Designing a minibinder for a Nocardiopsis anti-sigma factor antagonist

A serine at the very start of a helix marked this site on the anti-sigma factor antagonist from Nocardiopsis. Beside it lay a hydrophobic patch bordered by arginines, against which the 73-residue binder set two helices. Every structure and outcome here was computed, and none was measured.

Target sequence: MPDLTIASALHQSGLVLILDGEIDMATEAHFQDATTGALTTQPFGRVVLDCTDLRFIDSSGLRVLIRAHKFAKEQRALLVIAAAPPRVLQTLRITSLDTRIPVFGSVSQALAAPQTA

Starting binder: SPLAAFKKRARRSLGRFFDDKRDYLEGELAESGQDSEANKQAVRAELRRQKARLFEFEVKEFLERQAAAERNQ

Co-folded model of the target and the binder:
């Protein structure tokens, strides 16, 4: 039984993927399909991962995340993380993914950020 | 045991993630002409440290989730 719900909200400055639940081996395919789909529709655009209700991510999810980061660069799109709770932030810090993928304290900040090359 | 099964799955998953990450980082070194043996060794050493820390963190998280589930039954 999957424990991950992903909704999308289109904004003028980007597409927000709202992550609710857990990203692990059971849900990684769902996460991968959603990020690939969002990035495919946003060439030169912005995809914000809203992590407000993301309770857990393990190395299976991190694998998807680094692949999504690479794909975003190929699309000349910006993939960013917003509102990550402390345990998700810790996972990003341990792996230094927070130095590669921009992390913002809020979705509003992520949507307002300048798009960089 | 549930912990032993979790550890086995976690080691496999971390292995795949860190193999992918090593390939990504060494690819960046190669693209910039900075793929000396010393730089590759530094990448691999850092990734080994990160893998150990992430494994410890994931085991700790698993145990906390198990304890929380037992308290709520």
């Amino acid at each position: 039984m999957p424990d991950l719900t992903i909704a999308s909200a289109l904004h003028q400055s980007g597409l927000v993927l709202i992550l609710d639940g857990e990203i692990d081996m059971a849900t990684e395919a769902h996460f991968q399909d959603a990020t690939t789909g969002a990035l495919t529709t946003q060439p030169f655009g912005r995809v914000v991962l809203d992590c407000t209700d993301l309770r857990f991510i393990d190395s299976s999810g991190l694998r998807v995340l680094i692949r999504a980061h690479k794909f975003a660069k190929e699309q000349r799109a910006l993939l960013v993380i917003a509102a990550a709770p402390p345990r998700v932030l810790q996972t990003l810090r341990i792996t230094s993914l927070d130095t590669r993928i921009p992390v913002f304290g809020s979705v509003s900040q992520a949507l307002a950020a300048p798009q960089t090359a | 045991s549930p912990l032993a099964a979790f550890k086995k799955r976690a080691r496999r998953s971390l292995g795949r993630f860190f193999d992918d990450k090593r390939d990504y980082l060494e690819g960046e070194l190669a693209e910039s002409g900075q793929d000396s043996e010393a730089n590759k060794q530094a990448v691999r050493a850092e990734l080994r440290r990160q893998k150990a820390r992430l494994f410890e963190f994931e085991v700790k998280e698993f145990l906390e989730r198990q304890a929380a589930a037992e308290r709520n039954q």

Each mutation below was made in the binder, and each candidate was built from and compared with the best design so far.

1. Here glutamate in place of Arg9 and arginine in place of Glu28 were examined. Predicted binding was greatly diminished. Glu28, on the first helix, had formed a salt bridge with target Arg100, whereas Arg28 found no stable partner. Glu9 newly touched target Met25, but binder Asp20 lost its bridge to target Arg67, and binder Tyr24 left target Lys70. Setting a positive charge near Arg100 was a plausible cause, though neither mutation was tested alone. Both were dropped.

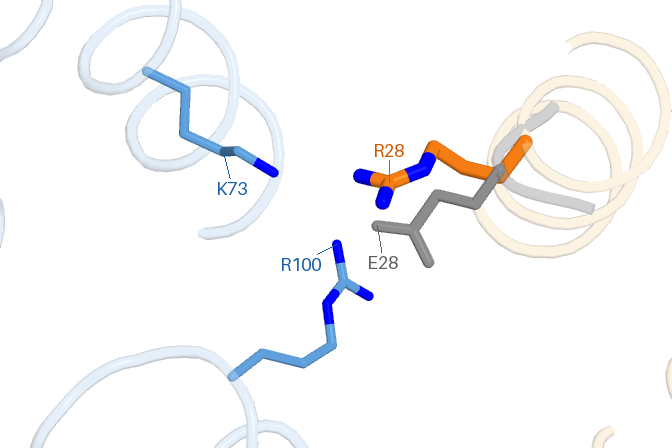
Arginine in place of Glu28 near target Lys73 and Arg100, with the old side chain gray, the new one orange and target residues blue. The close-ups each come from a single predicted structure, whose polar contacts are dashed; the discussion ignores those that don't recur across predictions.

2. With isoleucine in place of Leu14 and leucine in place of Phe57, the complex was predicted to hold about as tightly as before. Residue 14 still lay against target Ser59 and kept a backbone hydrogen bond to it, which needs no particular side chain. On the second helix, Leu57 covered target Gln90 and Ile94 as the ring had. Both positions seemed to accept another hydrophobic residue, but the starting design stayed.

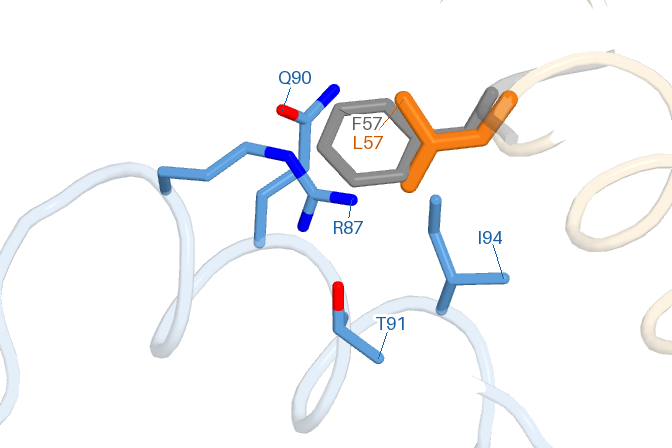
Leucine in place of Phe57, with target Arg87, Gln90, Thr91 and Ile94.

3. For predicted binding, asparagine in place of Asp20 together with isoleucine in place of Phe57 was strongly detrimental. Asp20 had paired with target Arg63 and Arg67, while the uncharged asparagine only grazed Arg63. Binder Tyr24 also lost target Lys70. Since Ile57 retained its contacts with target Gln90 and Ile94, the likelier culprit was position 20, now too short to lie along the arginines and lacking the charge to attract them. The pair was discarded.

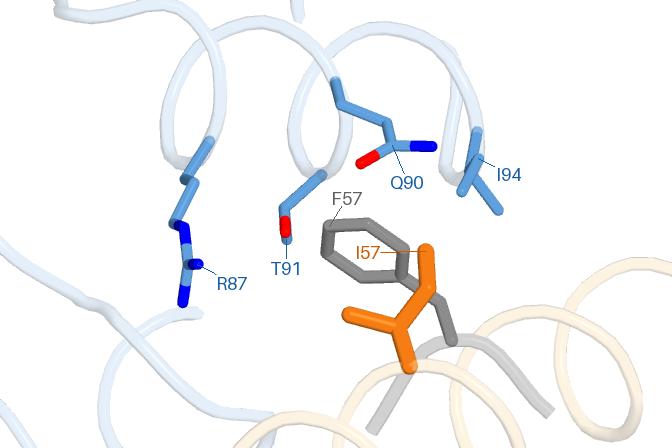
Isoleucine in place of Phe57, with target Arg87, Gln90, Thr91 and Ile94.

4. Once lysine in place of Gln50 was introduced, the modelled interaction weakened sharply. The glutamine, on the second helix, had rested on target Thr95 and hydrogen-bonded to Ser96. Lysine kept the bond but lost the packing, while binder Leu54 gained contact with target Ile94. These small changes hardly explained so large a drop, though added positive charge may have suited this arginine-rich site poorly. Gln50 was retained.

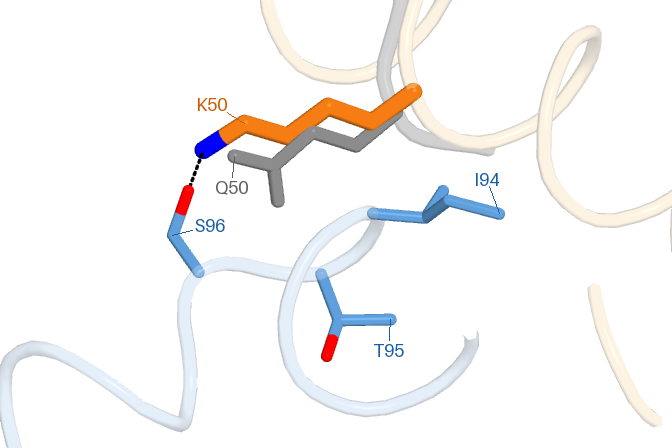
Lysine in place of Gln50, with target Ile94, Thr95 and Ser96.

5. Glutamine in place of Leu14 and serine in place of Phe17 were examined together. Computed binding was severely diminished, and the binder could no longer be placed reliably on the target. Leu14 had lain against target Ser59, and Phe17 had sat among target Ser59, Leu62, Arg63, Ile66 and Thr95. Making both polar presumably stripped the first helix of its hydrophobic anchor, although their shares could not be separated. Neither was kept.

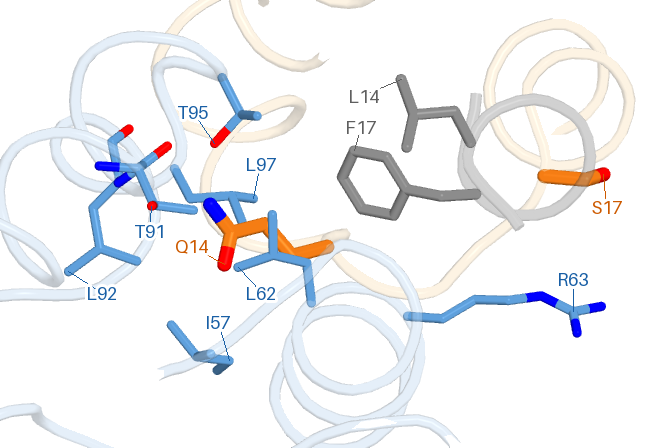
Serine in place of Phe17 and glutamine in place of Leu14, overlaid on the earlier design's pose, with target residues including Leu62, Arg63, Thr95 and Leu97.

6. The variant with glutamate in place of Asp20 and glutamine in place of Glu61 was predicted to bind more tightly than the best design so far. Longer by a methylene, Glu20 kept the salt bridges to target Arg63 and Arg67 and also lay along Arg63. On the second helix, residue 61 gave up its salt bridge and packing with target Arg87 and settled against target Phe56. Either new contact could have supplied the gain, and both mutations were carried forward.

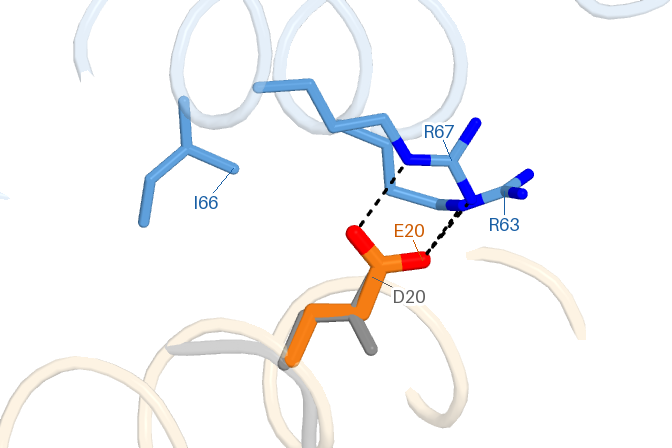
Glutamate in place of Asp20, with target Arg63, Ile66 and Arg67.

7. Tyrosine in place of Lys21 was beneficial for predicted binding. The lysine had touched target Ile66 and hydrogen-bonded to the backbone of Thr95. Tyrosine did both and also pressed against target Thr95 and Leu97. Binder Leu25 gained contact with target Arg100, and binder Gln50 with target Ile94. A ring tipped with a hydroxyl apparently suited a hydrophobic spot with a backbone partner at its edge. This candidate became the best design so far.

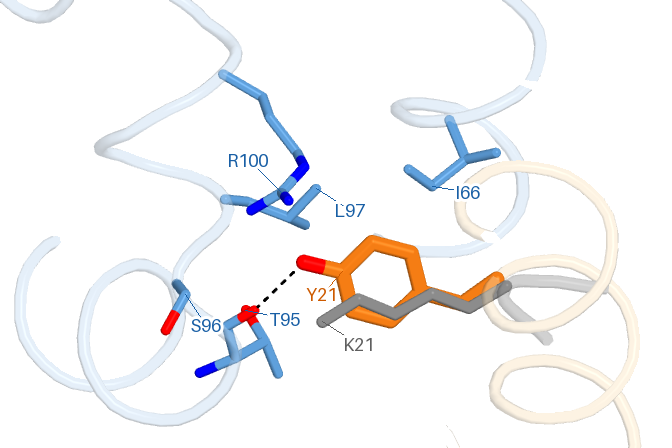
Tyrosine in place of Lys21, with target Ile66, Thr95, Ser96, Leu97 and Arg100.

8. Once methionine in place of Glu20 was introduced, the predicted interaction persisted almost unaltered. The salt bridges to target Arg63 and Arg67 disappeared, as did the backbone hydrogen bond from binder Leu14 to target Ser59. In exchange, methionine lay across target Arg63, Ile66 and Arg67. Arginine has a hydrocarbon stem as well as a charged tip, so a long nonpolar chain could plausibly make up for lost charge where short asparagine could not. Glu20 stayed.

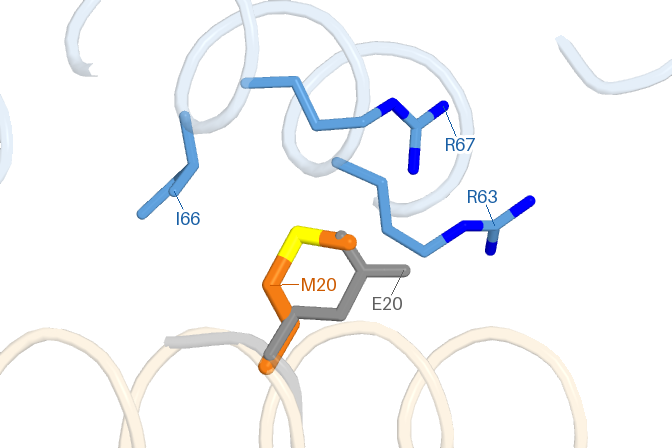
Methionine in place of Glu20, with target Arg63, Ile66 and Arg67.

9. Next, histidine in place of Phe17 was examined. Predicted binding was diminished by it. In the best design so far, Phe17 touched target Ser59, Leu62, Arg63, Thr95 and Leu97. Histidine kept Ser59, Leu62 and Arg63 and picked up Ile66, but no longer reached Thr95 or Leu97. The smaller, more polar ring probably filled this hydrophobic hollow less well, and it was not adopted.

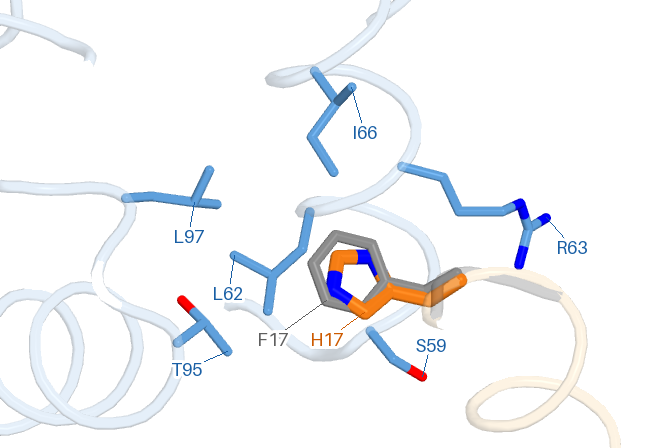
Histidine in place of Phe17, with target Ser59, Leu62, Arg63, Ile66, Thr95 and Leu97.

10. With phenylalanine in place of both Tyr21 and Leu25, the complex was predicted to hold less tightly than the best design so far. Phe21 still covered target Ile66, Thr95 and Leu97 but, having no hydroxyl, lost the hydrogen bond to the Thr95 backbone. Phe25 rested on target Arg100 as leucine had, and binder Tyr24 joined it there. The missing bond was the clearest explanation, though the extra bulk at 25 could have contributed. Both mutations were set aside.

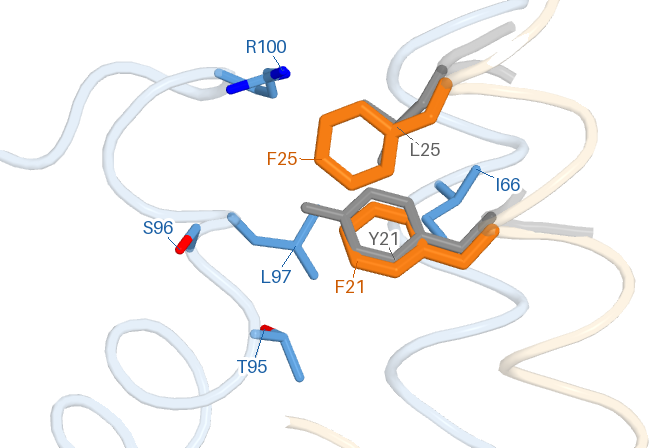
Phenylalanine in place of Tyr21 and Leu25, with target Ile66, Thr95, Ser96, Leu97 and Arg100.

11. For predicted binding, glutamate in place of Arg16 with tyrosine in place of Phe57 was roughly neutral. Arg16 had only brushed target Arg63, whereas glutamate lay against it and formed a salt bridge. Tyr57 kept target Gln90 and Ile94 but lost the phenylalanine's contact with Arg87. The effects may have cancelled, or both may have been small, since exposed salt bridges often add little. Neither was carried forward.

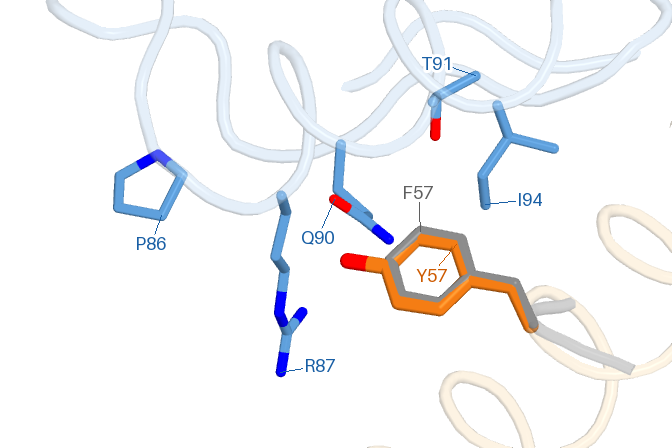
Tyrosine in place of Phe57, with target Pro86, Arg87, Gln90, Thr91 and Ile94.

12. Once isoleucine in place of Phe17 and tyrosine in place of Phe57 were introduced, the modelled interaction weakened. Ile17 reached only target Ser59 and Arg63, leaving Leu62, Thr95 and Leu97. Binder Ser13 also lost its hydrogen bonds to target Ser59 and Ser60. Tyr57 again gave up target Arg87, but it had done that in candidate 11 without a net cost, which pointed toward position 17. The pair was dropped.

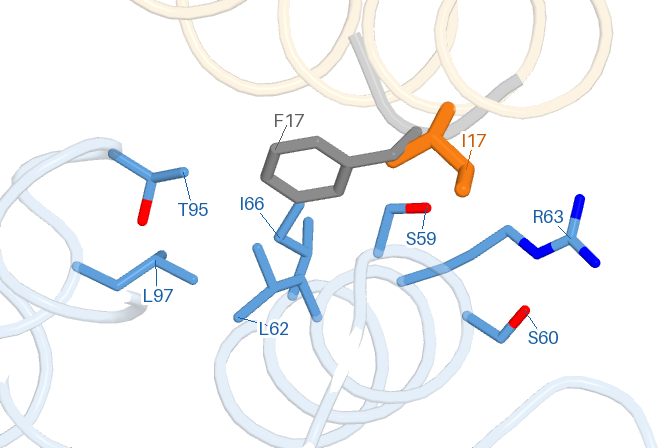
Isoleucine in place of Phe17, with target residues including Ser59, Ser60, Leu62, Thr95 and Leu97.

13. Here glutamate in place of Tyr21 and asparagine in place of Gln61 were examined. Computed binding was diminished. Glu21 kept target Ile66 and formed a salt bridge with Arg100, but surrendered the packing against Thr95 and Leu97 and the bond to the Thr95 backbone. Asn61 moved from target Phe56 to Arg87. Binder Tyr24 gained target Arg100, while binder Ser13, Phe17 and Glu20 each shed some contact. The new salt bridge apparently could not offset these losses, and neither mutation was kept.

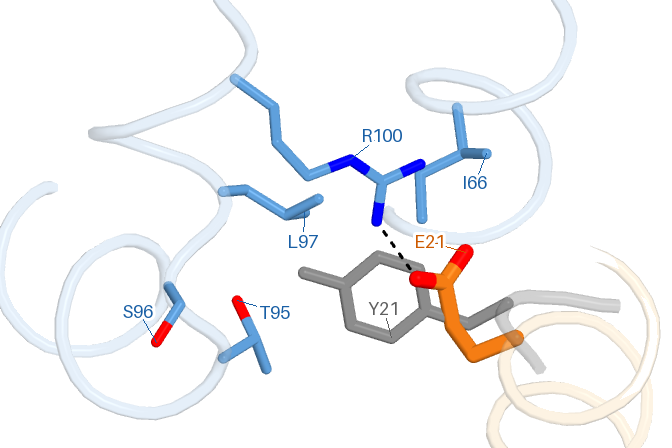
Glutamate in place of Tyr21, with target Ile66, Thr95, Ser96, Leu97 and Arg100.

14. The variant with asparagine in place of Leu54 was predicted to bind far less tightly than the best design so far. The leucine, on the second helix, had only lightly touched target Ser59, Leu62, Thr91, Ile94 and Thr95. Asparagine contacted Ile94 alone. Binder Gln50 and Arg53 both came away from Ile94, and binder Ser13 lost its bond to the backbone of target Ser60, although Tyr24 gained target Arg100. Leu54 probably filled a sheltered space and steadied its neighbours, a role ill suited to a polar amide. It was retained.

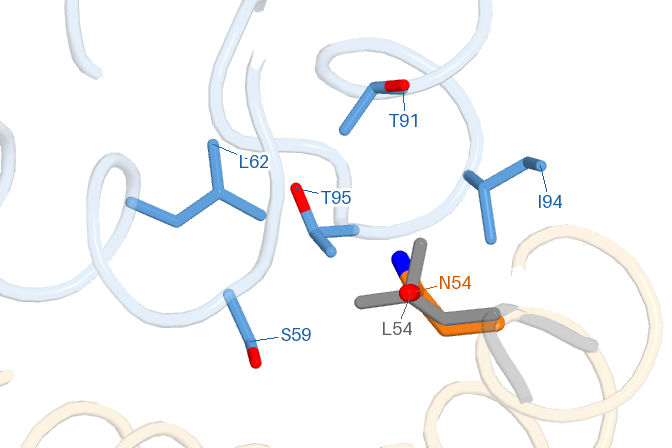
Asparagine in place of Leu54, with target Ser59, Leu62, Thr91, Ile94 and Thr95.

15. Glutamine in place of Arg16 was essentially neutral for predicted binding. Where arginine had skimmed target Arg63, glutamine rested against it and formed a hydrogen bond. As in candidate 11, a closer contact here brought no clear gain, suggesting a peripheral position where water competes for polar groups. Arg16 stayed.

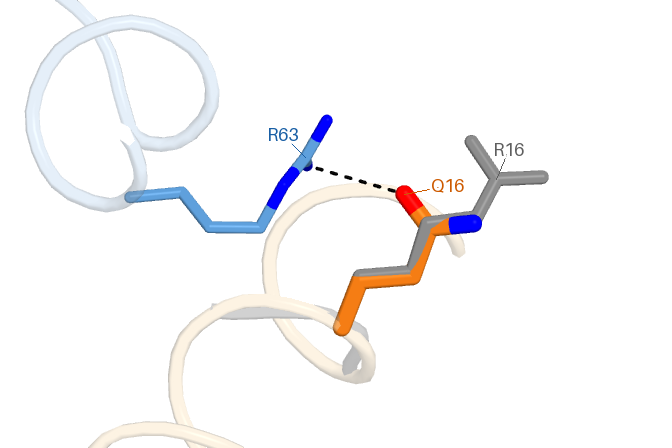
Glutamine in place of Arg16, with target Arg63.

16. Once isoleucine in place of Phe17 was introduced alone, the predicted interaction weakened. Residue 17 again kept only target Ser59 and Arg63. Binder Ser13 lost its hydrogen bonds to target Ser60, and binder Leu14 its backbone bond to target Ser59, while binder Arg65 gained target Phe56. This mutation could therefore account for the decline in candidate 12. Hydrophobicity seemed insufficient without the reach of the ring, and Phe17 was kept.

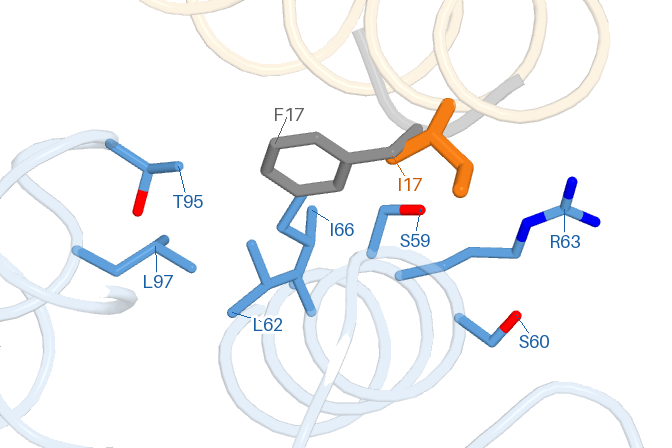
Isoleucine in place of Phe17, with target residues including Ser59, Ser60, Leu62, Arg63 and Leu97.

The best design overall was candidate 7, with glutamate in place of Asp20, tyrosine in place of Lys21 and glutamine in place of Glu61. It was predicted to bind far better than the starting design, and its interface was modelled with confidence.

Final binder: SPLAAFKKRARRSLGRFFDEYRDYLEGELAESGQDSEANKQAVRAELRRQKARLFEFEVKQFLERQAAAERNQ

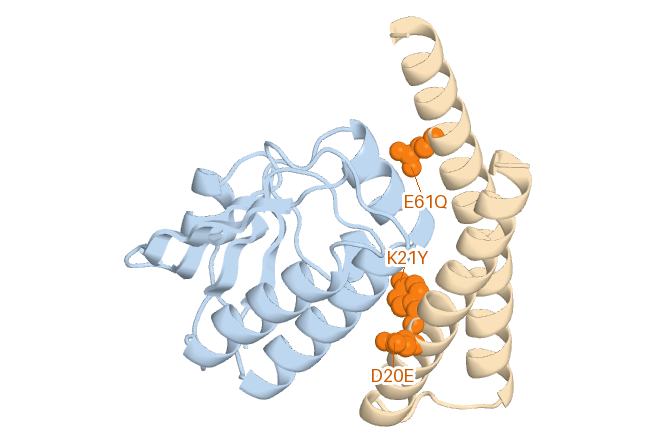
The whole final complex, with the target pale blue, the binder pale orange and the side chains that differ from the start as orange spheres.

The predictions favored a hydrophobic centre over target Leu62, Ile66, Ile94, Thr95 and Leu97. This called for phenylalanine at binder position 17, leucine at 54, and tyrosine at 21, whose hydroxyl could reach the target's Thr95 backbone. Position 20 suited a long side chain, glutamate or methionine, against target Arg63 and Arg67. Around the centre, the favored design kept binder Ser13 and Leu14 at target Ser59, Glu28 opposite target Arg100, Gln50 at target Thr95 and Ser96, and Gln61 against target Phe56. Positions 16 and 57 appeared more forgiving. The predictions argued against smaller or more polar residues at 17 and 54, against lysine at 50 and, less certainly, against arginine at 28, asparagine at 20 or giving up the tyrosine at 21.